# Antibody mutations against a Streptomyces RidA family protein

The target is a RidA family protein from an unclassified Streptomyces.

Target sequence: MSGVRRISTGAPWEEAFGYSRAVELPNGLVLVAGCTSVINGEIAAGDPYEQTVNSFNVAFAALEQLGLGRDDVVRTRMYITHARDVDDVGRAHKELFDSVRPAASMIIVSGFVDPSLVVEVEVEAYREASES

Starting Fv, numbered sequentially along each chain: VH: EVQLVESGGGLIQPGGSLRLSCAASGLTYDNYEDSWVRQAPGKGLEWVSVIRILGSTDYADSVKGRFTISRDNSKNTLYLQMNSLRAEDTAVYYCARKKFSIFSWGQGTLVTVSS VL: DIQMTQSPSSLSASVGDRVTITCQASQDIDRFFNWYQQKPGKAPKLLIYDATTLHTGVPSRFSGSGSGTDFTFTISSLQPEDIATYYCQQTVNGRTTFGQGTRLEIK

Predicted starting complex, target first:
């Protein structure tokens, strides 16, 4: 059998564009699709700090369906629309991950689908092999 | 809509301390960005402090080191501990709670610092 | 910190006049920007959020425009009850700052 496990959250974009919220590979690598500040299908357009927190919480909810969490995150990518927001996005990241210290990137992009969104995040997680 | 009620204001001498409280109506699950904003008599609005969703805080330079913002989520209450008070701290102090782009404001509590 | 420069500091106008107040941010704040009305002895009242969106219950004579660094607040036809001080606010980060205010009076 394939060892690839796929997670859906029912978000409209998953069906419309044919992607999974998260994918777990047989080697224990977990890839989480880009997350933005969307709560219950509605854009929650707070400030850049709030959008970062909300976006990572969407990613964590996906990891939770796989029995994983924040402590399993090994990579983060933060895409932002404005250089002015680096410190606020970085503050949110530090508050979420200071005890975990994933490999991280912050990249300035020209924009997102909805102009009220100024942050999108990606995470990669890793499931350690069981030794039981 | 959340209602906010400040308390703890009063008359205090320079160098004294006060603790302001802001009780929010209703119990909510979500964390908020909560702020203190003050207004000296006849003057404009001046931001004082913020506590963010995940608990990080920030302060205006004029109060840094003297004021401490905190929050007790179990009581849905925001606090401002004000130490080493000065005459220029005299103001009406408002608490404000941000949900997305909208701030809800309390009615304010007056702090008067004079000898 | 992001400085908000509001103009004019005071304004006199007649009932029925169009009133315009401007606010300039010291840096690009996108649409993270609100307008408030404050009457004596009262807390600020939110009129417009996200630069252009009327808050619930606010009369349609009030409007806001702009993004980035330059923002405009307009009362299309001044009413007697609009006598107040008006403030702009940047909301792009937790260190929210306000314009100096515009005191609006009836001639």
């Amino acid at each position: 059998m394939s060892g690839v496990r796929r997670i859906s959250t029912g978000a409209p974009w998953e069906e419309a564009f044919g992607y999974s919220r998260a994918v777990e590979l047989p080697n224990g690598l977990v890839l989480v699709a880009g997350c933005t500040s969307v709560i219950n299908g509605e854009i929650a357009a707070g400030d850049p700090y709030e959008q970062t927190v909300n976006s990572f919480n969407v990613a964590f909810a996906a990891l939770e369906q796989l029995g994983l969490g924040r402590d399993d995150v090994v990579r983060t990518r933060m895409y932002i629309t404005h250089a002015r927001d680096v410190d606020d996005v970085g503050r949110a990241h530090k508050e979420l991950f200071d005890s975990v210290r994933p490999a991280a990137s912050m990249i300035i992009v020209s924009g997102f689908v909805d102009p009220s969104l100024v942050v999108e995040v990606e995470v990669e997680a890793y499931r350690e092999a069981s030794e039981s | 809509e959340v209602q906010l009620v400040e308390s703890g204001g009063g008359l205090i001498q320079p160098g004294g301390s006060l603790r302001l409280s802001c009780a929010a109506s209703g119990l909510t699950y979500d964390n908020y960005e909560d702020s203190w904003v003050r207004q000296a008599p006849g003057k404009g609005l001046e931001w004082v402090s913020v506590i963010r969703i995940l608990g990080s805080t920030d302060y205006a330079d004029s109060v840094k080191g003297r004021f401490t913002i905190s929050r007790d989520n179990s009581k849905n209450t925001l606090y401002l501990q004000m130490n080493s008070l000065r005459a220029e701290d005299t103001a009406v102090y408002y608490c404000a709670r941000k949900k997305f782009s909208i701030f809800s404001w309390g009615q304010g509590t007056l702090v008067t610092v004079s000898s | 910190d992001i400085q908000m420069t509001q103009s004019p500091s005071s304004l006199s106008a007649s009932v029925g006049d169009r009133v315009t107040i401007t606010c300039q941010a010291s840096q690009d704040i996108d649409r993270f920007f609100n307008w408030y009305q404050q009457k004596p002895g009262k807390a600020p009242k939110l009129l417009i959020y996200d630069a252009t969106t009327l808050h619930t219950g606010v009369p349609s004579r009030f409007s806001g425009s702009g993004s980035g660094t330059d923002f405009t607040f307009t009362i299309s036809s001044l009413q007697p009850e609009d006598i107040a001080t008006y403030y702009c606010q940047q909301t792009v980060n937790g260190r929210t700052t306000f314009g100096q205010g515009t005191r609006l009076e009836i001639k």

All structures and binding changes here are computed, and none has been checked by measurement.

## VH F100Q and VL V92I

What happens when both CDR3 loops change?

The modelled interaction gets stronger, and this mutant becomes the running best. VH Q100 keeps phenylalanine's contact with target A44, adds A45, and hydrogen-bonds through its backbone to E50. VL I92 rests on target P48 and R84, as valine did. The extra VH contacts may explain the gain, though neither mutation is tested alone.

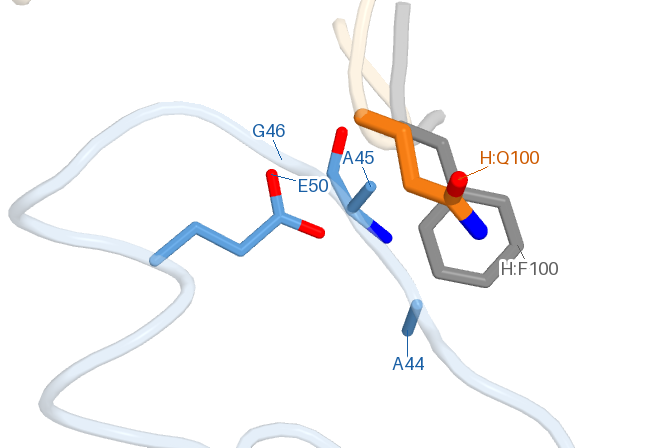
VH F100Q near target A44, A45 and E50, with the old side chain gray, the new one orange and the target blue. Only one of the repeated predictions is pictured each time, with dashes for its possible hydrogen bonds; a bond that most other predictions lack is treated as absent in the text.

## VH E33Y and R52Y

Can tyrosines replace two charged residues?

This mutant is expected to be a stronger binder and takes over as the running best. VH E33 sat near target D47 and VH R52 near target R91, both like-charge pairings. VH Y33 now hydrogen-bonds to D47 and lies against D47, Y49 and E50, while VH Y52 preserves the packing on Y49 and R91. The pair probably relieves repulsion while filling the interface.

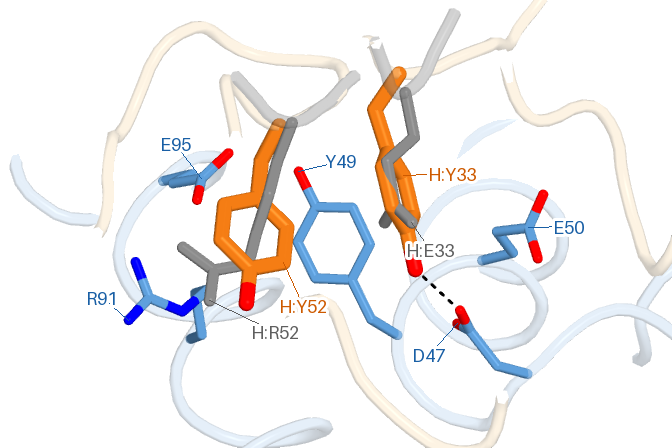
VH E33Y and R52Y with target D47, Y49, E50 and R91.

## VH Y33M and Y52S

Will other uncharged residues do there?

The mutant is far less likely to bind, by the model, and no reliable pose emerges. Neither replacement has a ring to lay against target Y49, suggesting that removing charge is not enough.

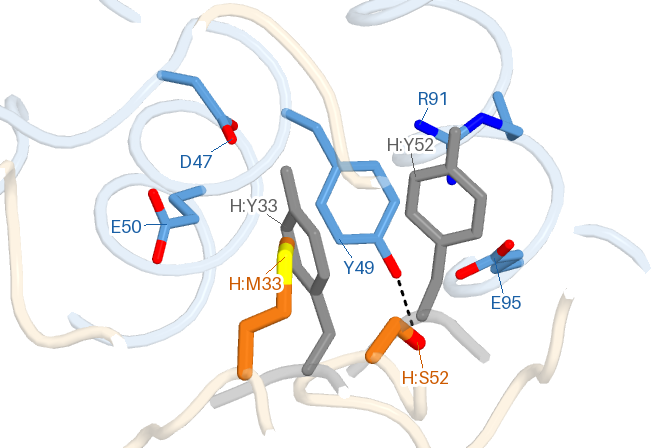
VH Y33M and Y52S with target D47, Y49, E50 and R91.

## VH Y52G and L54I

How does CDR-H2 take a glycine and a leucine isomer?

The pair is predicted to be very harmful, leaving the pose uncertain. Glycine removes the ring that met target Y49 and R91. Isoleucine branches nearer the backbone and might disturb VH L54's fit against target E95 and L96.

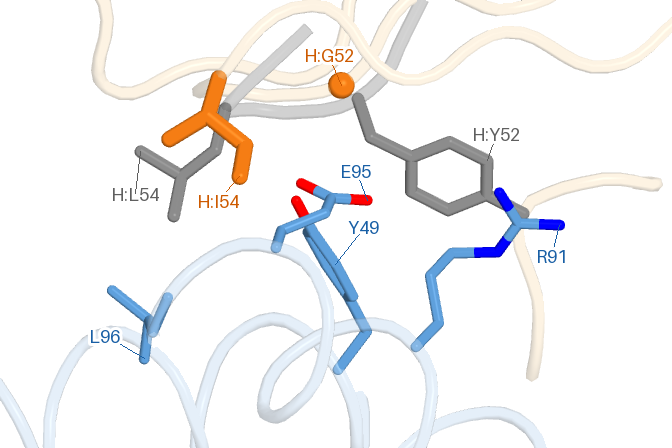
VH Y52G and L54I, laid onto the earlier pose, with target Y49, R91, E95 and L96.

## VH Q100N, VL I92V and VL T96I

What comes of two shorter side chains and a more hydrophobic one?

Together they are predicted to be helpful, giving a new running best. VH N100 retains glutamine's contacts with target A44, G46 and E50, the restored VL V92 still meets P48 and R84, and VL 96 has no lasting contact either way. Nearby, VL D28 regains a backbone hydrogen bond to target R84 and VL F32 reaches V118, so the benefit may be indirect.

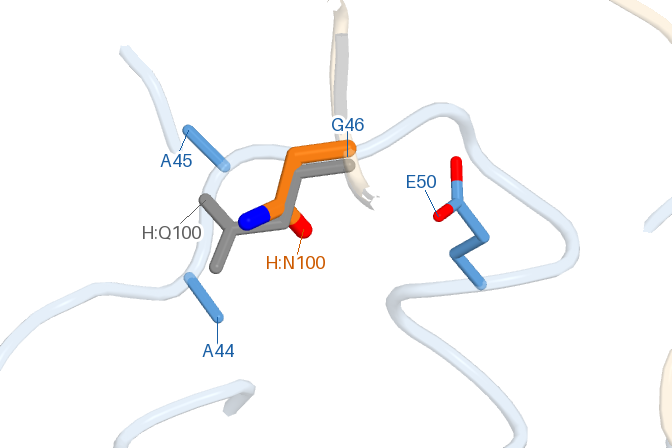
VH Q100N with target A44, G46 and E50.

## VH S101L and VL N93R

Do larger residues suit these CDR3 positions?

The modelled interaction gets weaker, so the running best stands. Both original residues only brushed the target. VL R93 gains a salt bridge to target D88 and a hydrogen bond to R84's backbone, while VH L101 adds little. Meanwhile VH N100 loses target G46 and VL R31 loses its bond to A45, which may outweigh the gains.

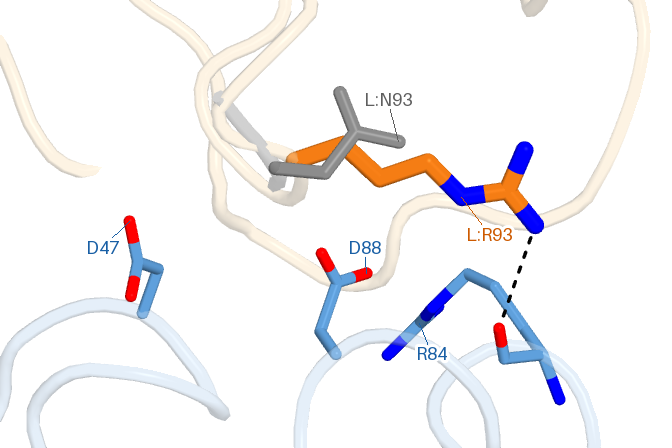
VL N93R with target D47, R84 and D88.

## VL I29L and F32N

Can CDR-L1 trade a ring for an amide?

A much weaker binder is expected. VL F32 covered target D47, P48 and V118, whereas asparagine only grazes R84, as VL 29 does before and after. VL R31 also loses target A45 and S116. The small polar residue probably cannot cover the hydrophobic proline and valine.

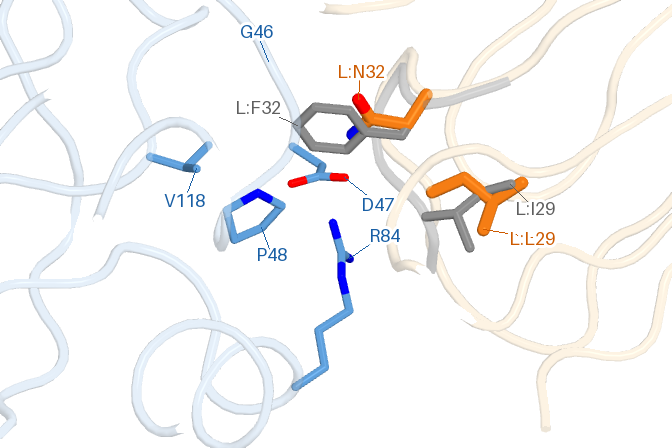
VL I29L and F32N with target D47, P48, R84 and V118.

## VH Y52I, VL D28Y and VL V92L

What if one tyrosine is removed and another introduced alongside a leucine?

By the model, binding becomes far less likely, with no dependable pose. The mutant gives up VH Y52's ring and VL D28's salt bridge to target R84, and enlarges VL 92 beside target P48. Their separate costs are unknown.

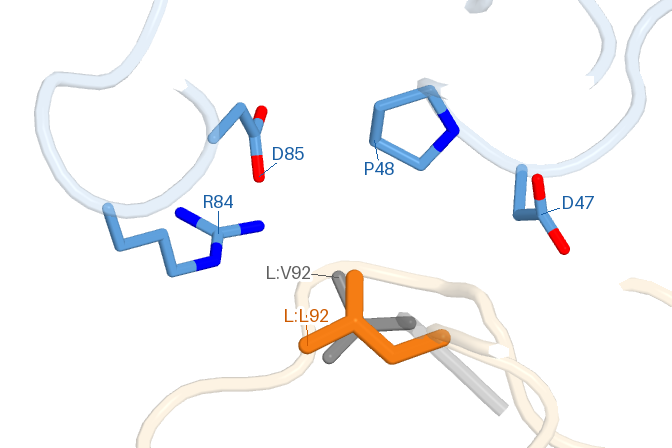
VL V92L with target P48, R84 and D85.

## VH G55N, VH T57Q and VL V92Q

How do three amides fare?

They are predicted to be harmful. VH 55 and 57 lose their faint contacts with target E95 and R91. VL Q92 hydrogen-bonds to target D85 but abandons P48 and R84, and VL F32 slips off V118. The new bond apparently does not repay the lost packing.

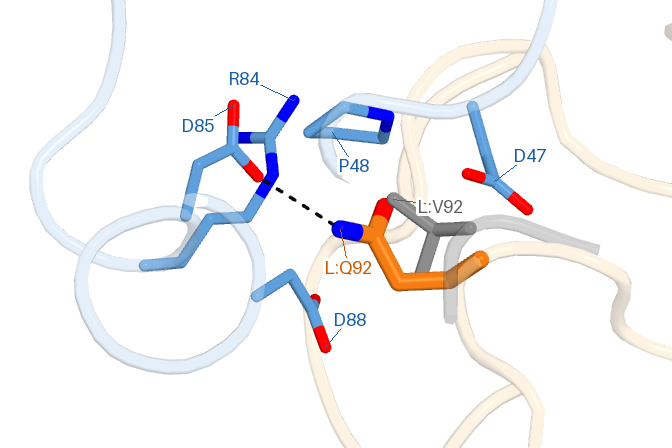
VL V92Q with target P48, R84 and D85.

## VH I53A, VH D58G and VL V92L

What follows from trimming CDR-H2 while enlarging a CDR-L3 residue?

This mutant is expected to be a weaker binder. VH A53 keeps its backbone bond to target Y49 but no longer packs against it, and VH G58 forfeits a salt bridge to target R91. VL L92 retains valine's partners, target P48 and R84, so the VH losses are the likelier cause.

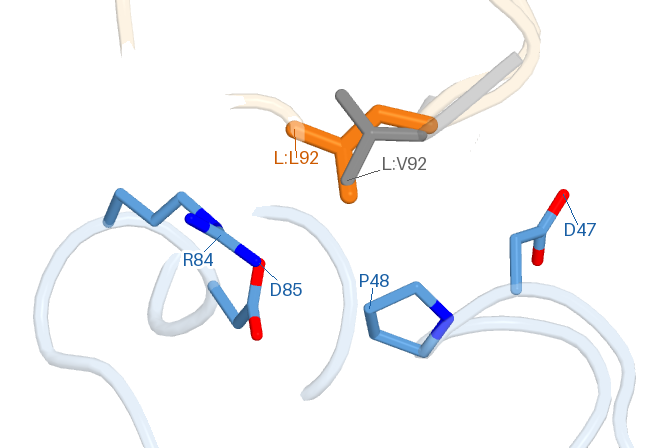
VL V92L with target P48 and R84.

## VH K99A, VL R31G and VL F32I

Can two basic residues and a ring be pared back?

The modelled interaction gets much weaker. VL G31 loses arginine's hydrogen bonds to the backbone of target A45 and S116, VL I32 only skims D47 and P48, and VL V92 loses its packing. VH 99 hardly contacts target E50 in either form, which points toward CDR-L1 as the cause.

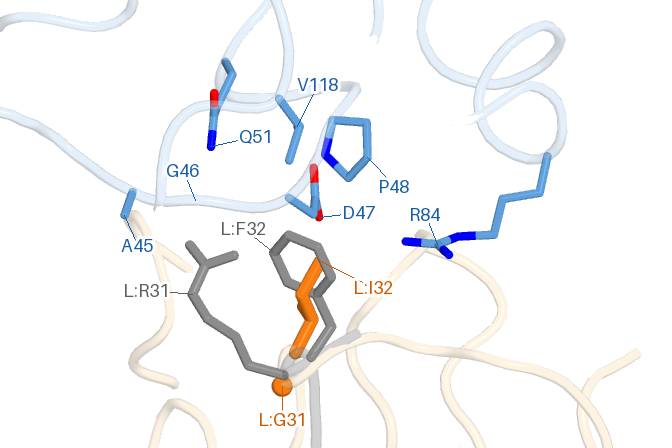
VL R31G and F32I with target A45, D47, P48 and V118.

## VH Y33F, VH Y52H and VL F32T

What about two different rings and a threonine?

The combination is predicted to be very harmful, and the model finds no convincing pose. VH F33 lacks the hydroxyl suited to bonding with target D47, VH H52 offers a smaller ring, and VL T32 has little surface to cover target P48. Any of these could contribute.

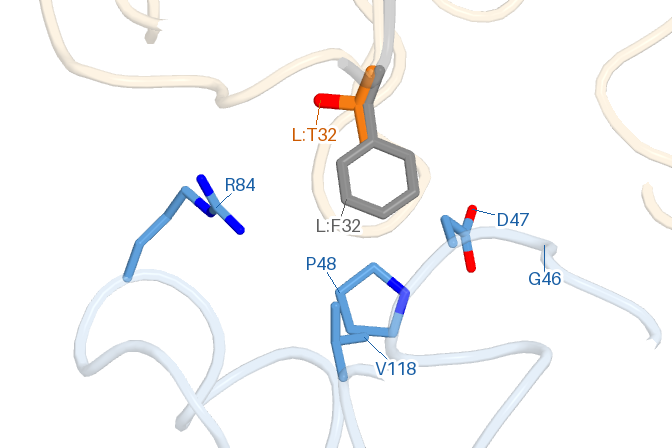
VL F32T, laid onto the earlier pose, with target D47, P48 and V118.

## VH I53V and K99G

Does shortening two VH side chains matter?

The mutant is less likely to bind, by the model. VH V53 keeps isoleucine's contacts with target Y49, and VH 99 remains marginal to E50, so direct contacts do not explain this. Glycine may loosen CDR-H3, where VH N100 loses target G46.

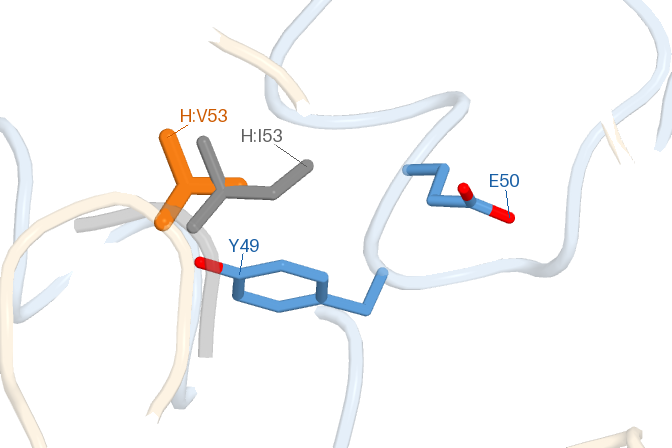
VH I53V with target Y49 and E50.

## VH L54R, VL F32M and VL N93D

How do two new charges and a methionine fare?

A far weaker binder is expected, and its pose is unresolved. Arginine could in principle pair with target E95, but replaces a leucine suited to L96. VL M32 lacks the ring, and VL D93 puts an acid near target D47 and D88.

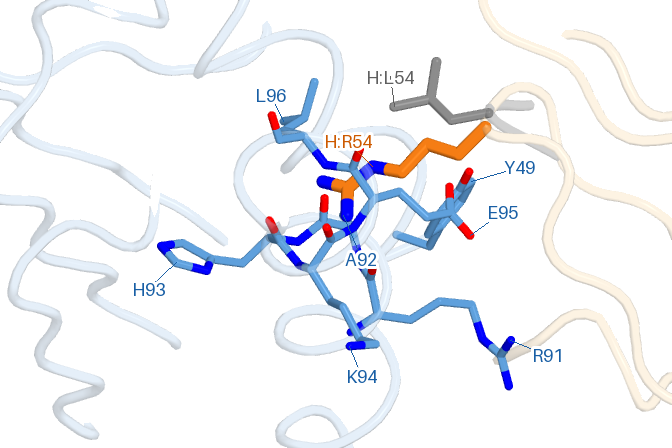
VH L54R, laid onto the earlier pose, with target R91, E95 and L96.

## VH L54E, VL R31K and VL T91V

What does one new acid do alongside two conservative swaps?

The modelled interaction gets weaker. VH E54 still lies against target E95 and L96, but brings like charge to E95 and loses its backbone bond there. VL K31 keeps none of arginine's contacts with target A45 and S116, suggesting that charge alone is insufficient. VL 91 stays peripheral to target D47.

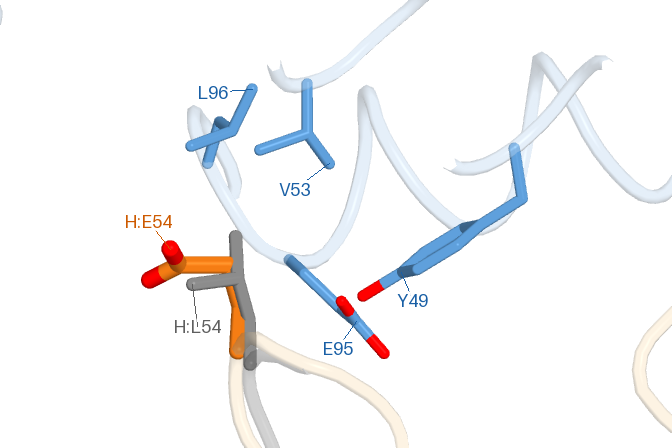
VH L54E with target Y49, E95 and L96.

## What this target wants

The best design carries VH E33Y, R52Y and F100N with VL T96I. It is expected to be a much stronger binder than the start, and its interface is modelled with confidence.

Final Fv: VH: EVQLVESGGGLIQPGGSLRLSCAASGLTYDNYYDSWVRQAPGKGLEWVSVIYILGSTDYADSVKGRFTISRDNSKNTLYLQMNSLRAEDTAVYYCARKKNSIFSWGQGTLVTVSS VL: DIQMTQSPSSLSASVGDRVTITCQASQDIDRFFNWYQQKPGKAPKLLIYDATTLHTGVPSRFSGSGSGTDFTFTISSLQPEDIATYYCQQTVNGRITFGQGTRLEIK

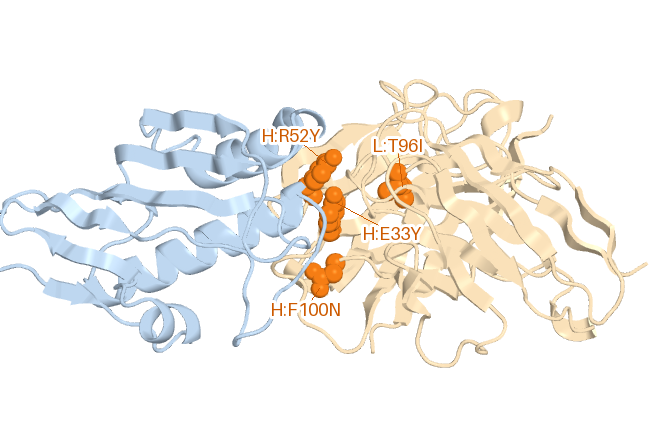
The final complex, with the target pale blue, the binder pale orange and changed side chains as orange spheres.

The predictions favor tyrosines at VH 33 and 52 around target Y49, and hydrophobic VH I53 and L54 against target Y49 and L96. They favor a small amide at VH 100 beside the target's A44–G46 loop. Target P48 is best covered by VL F32 and a compact VL V92, with VL R31 bonding to the neighboring target backbone. Opposite charges complete the interface: VH K98 with target D47 and E50, VH D58 with target R91, and VL D28 with target R84.

The predictions argue against placing like charges together, or trading established packing for a new polar contact. Above all, every mutant that replaces VH Y52 or VL F32 is predicted to be far weaker, although each carries other mutations too.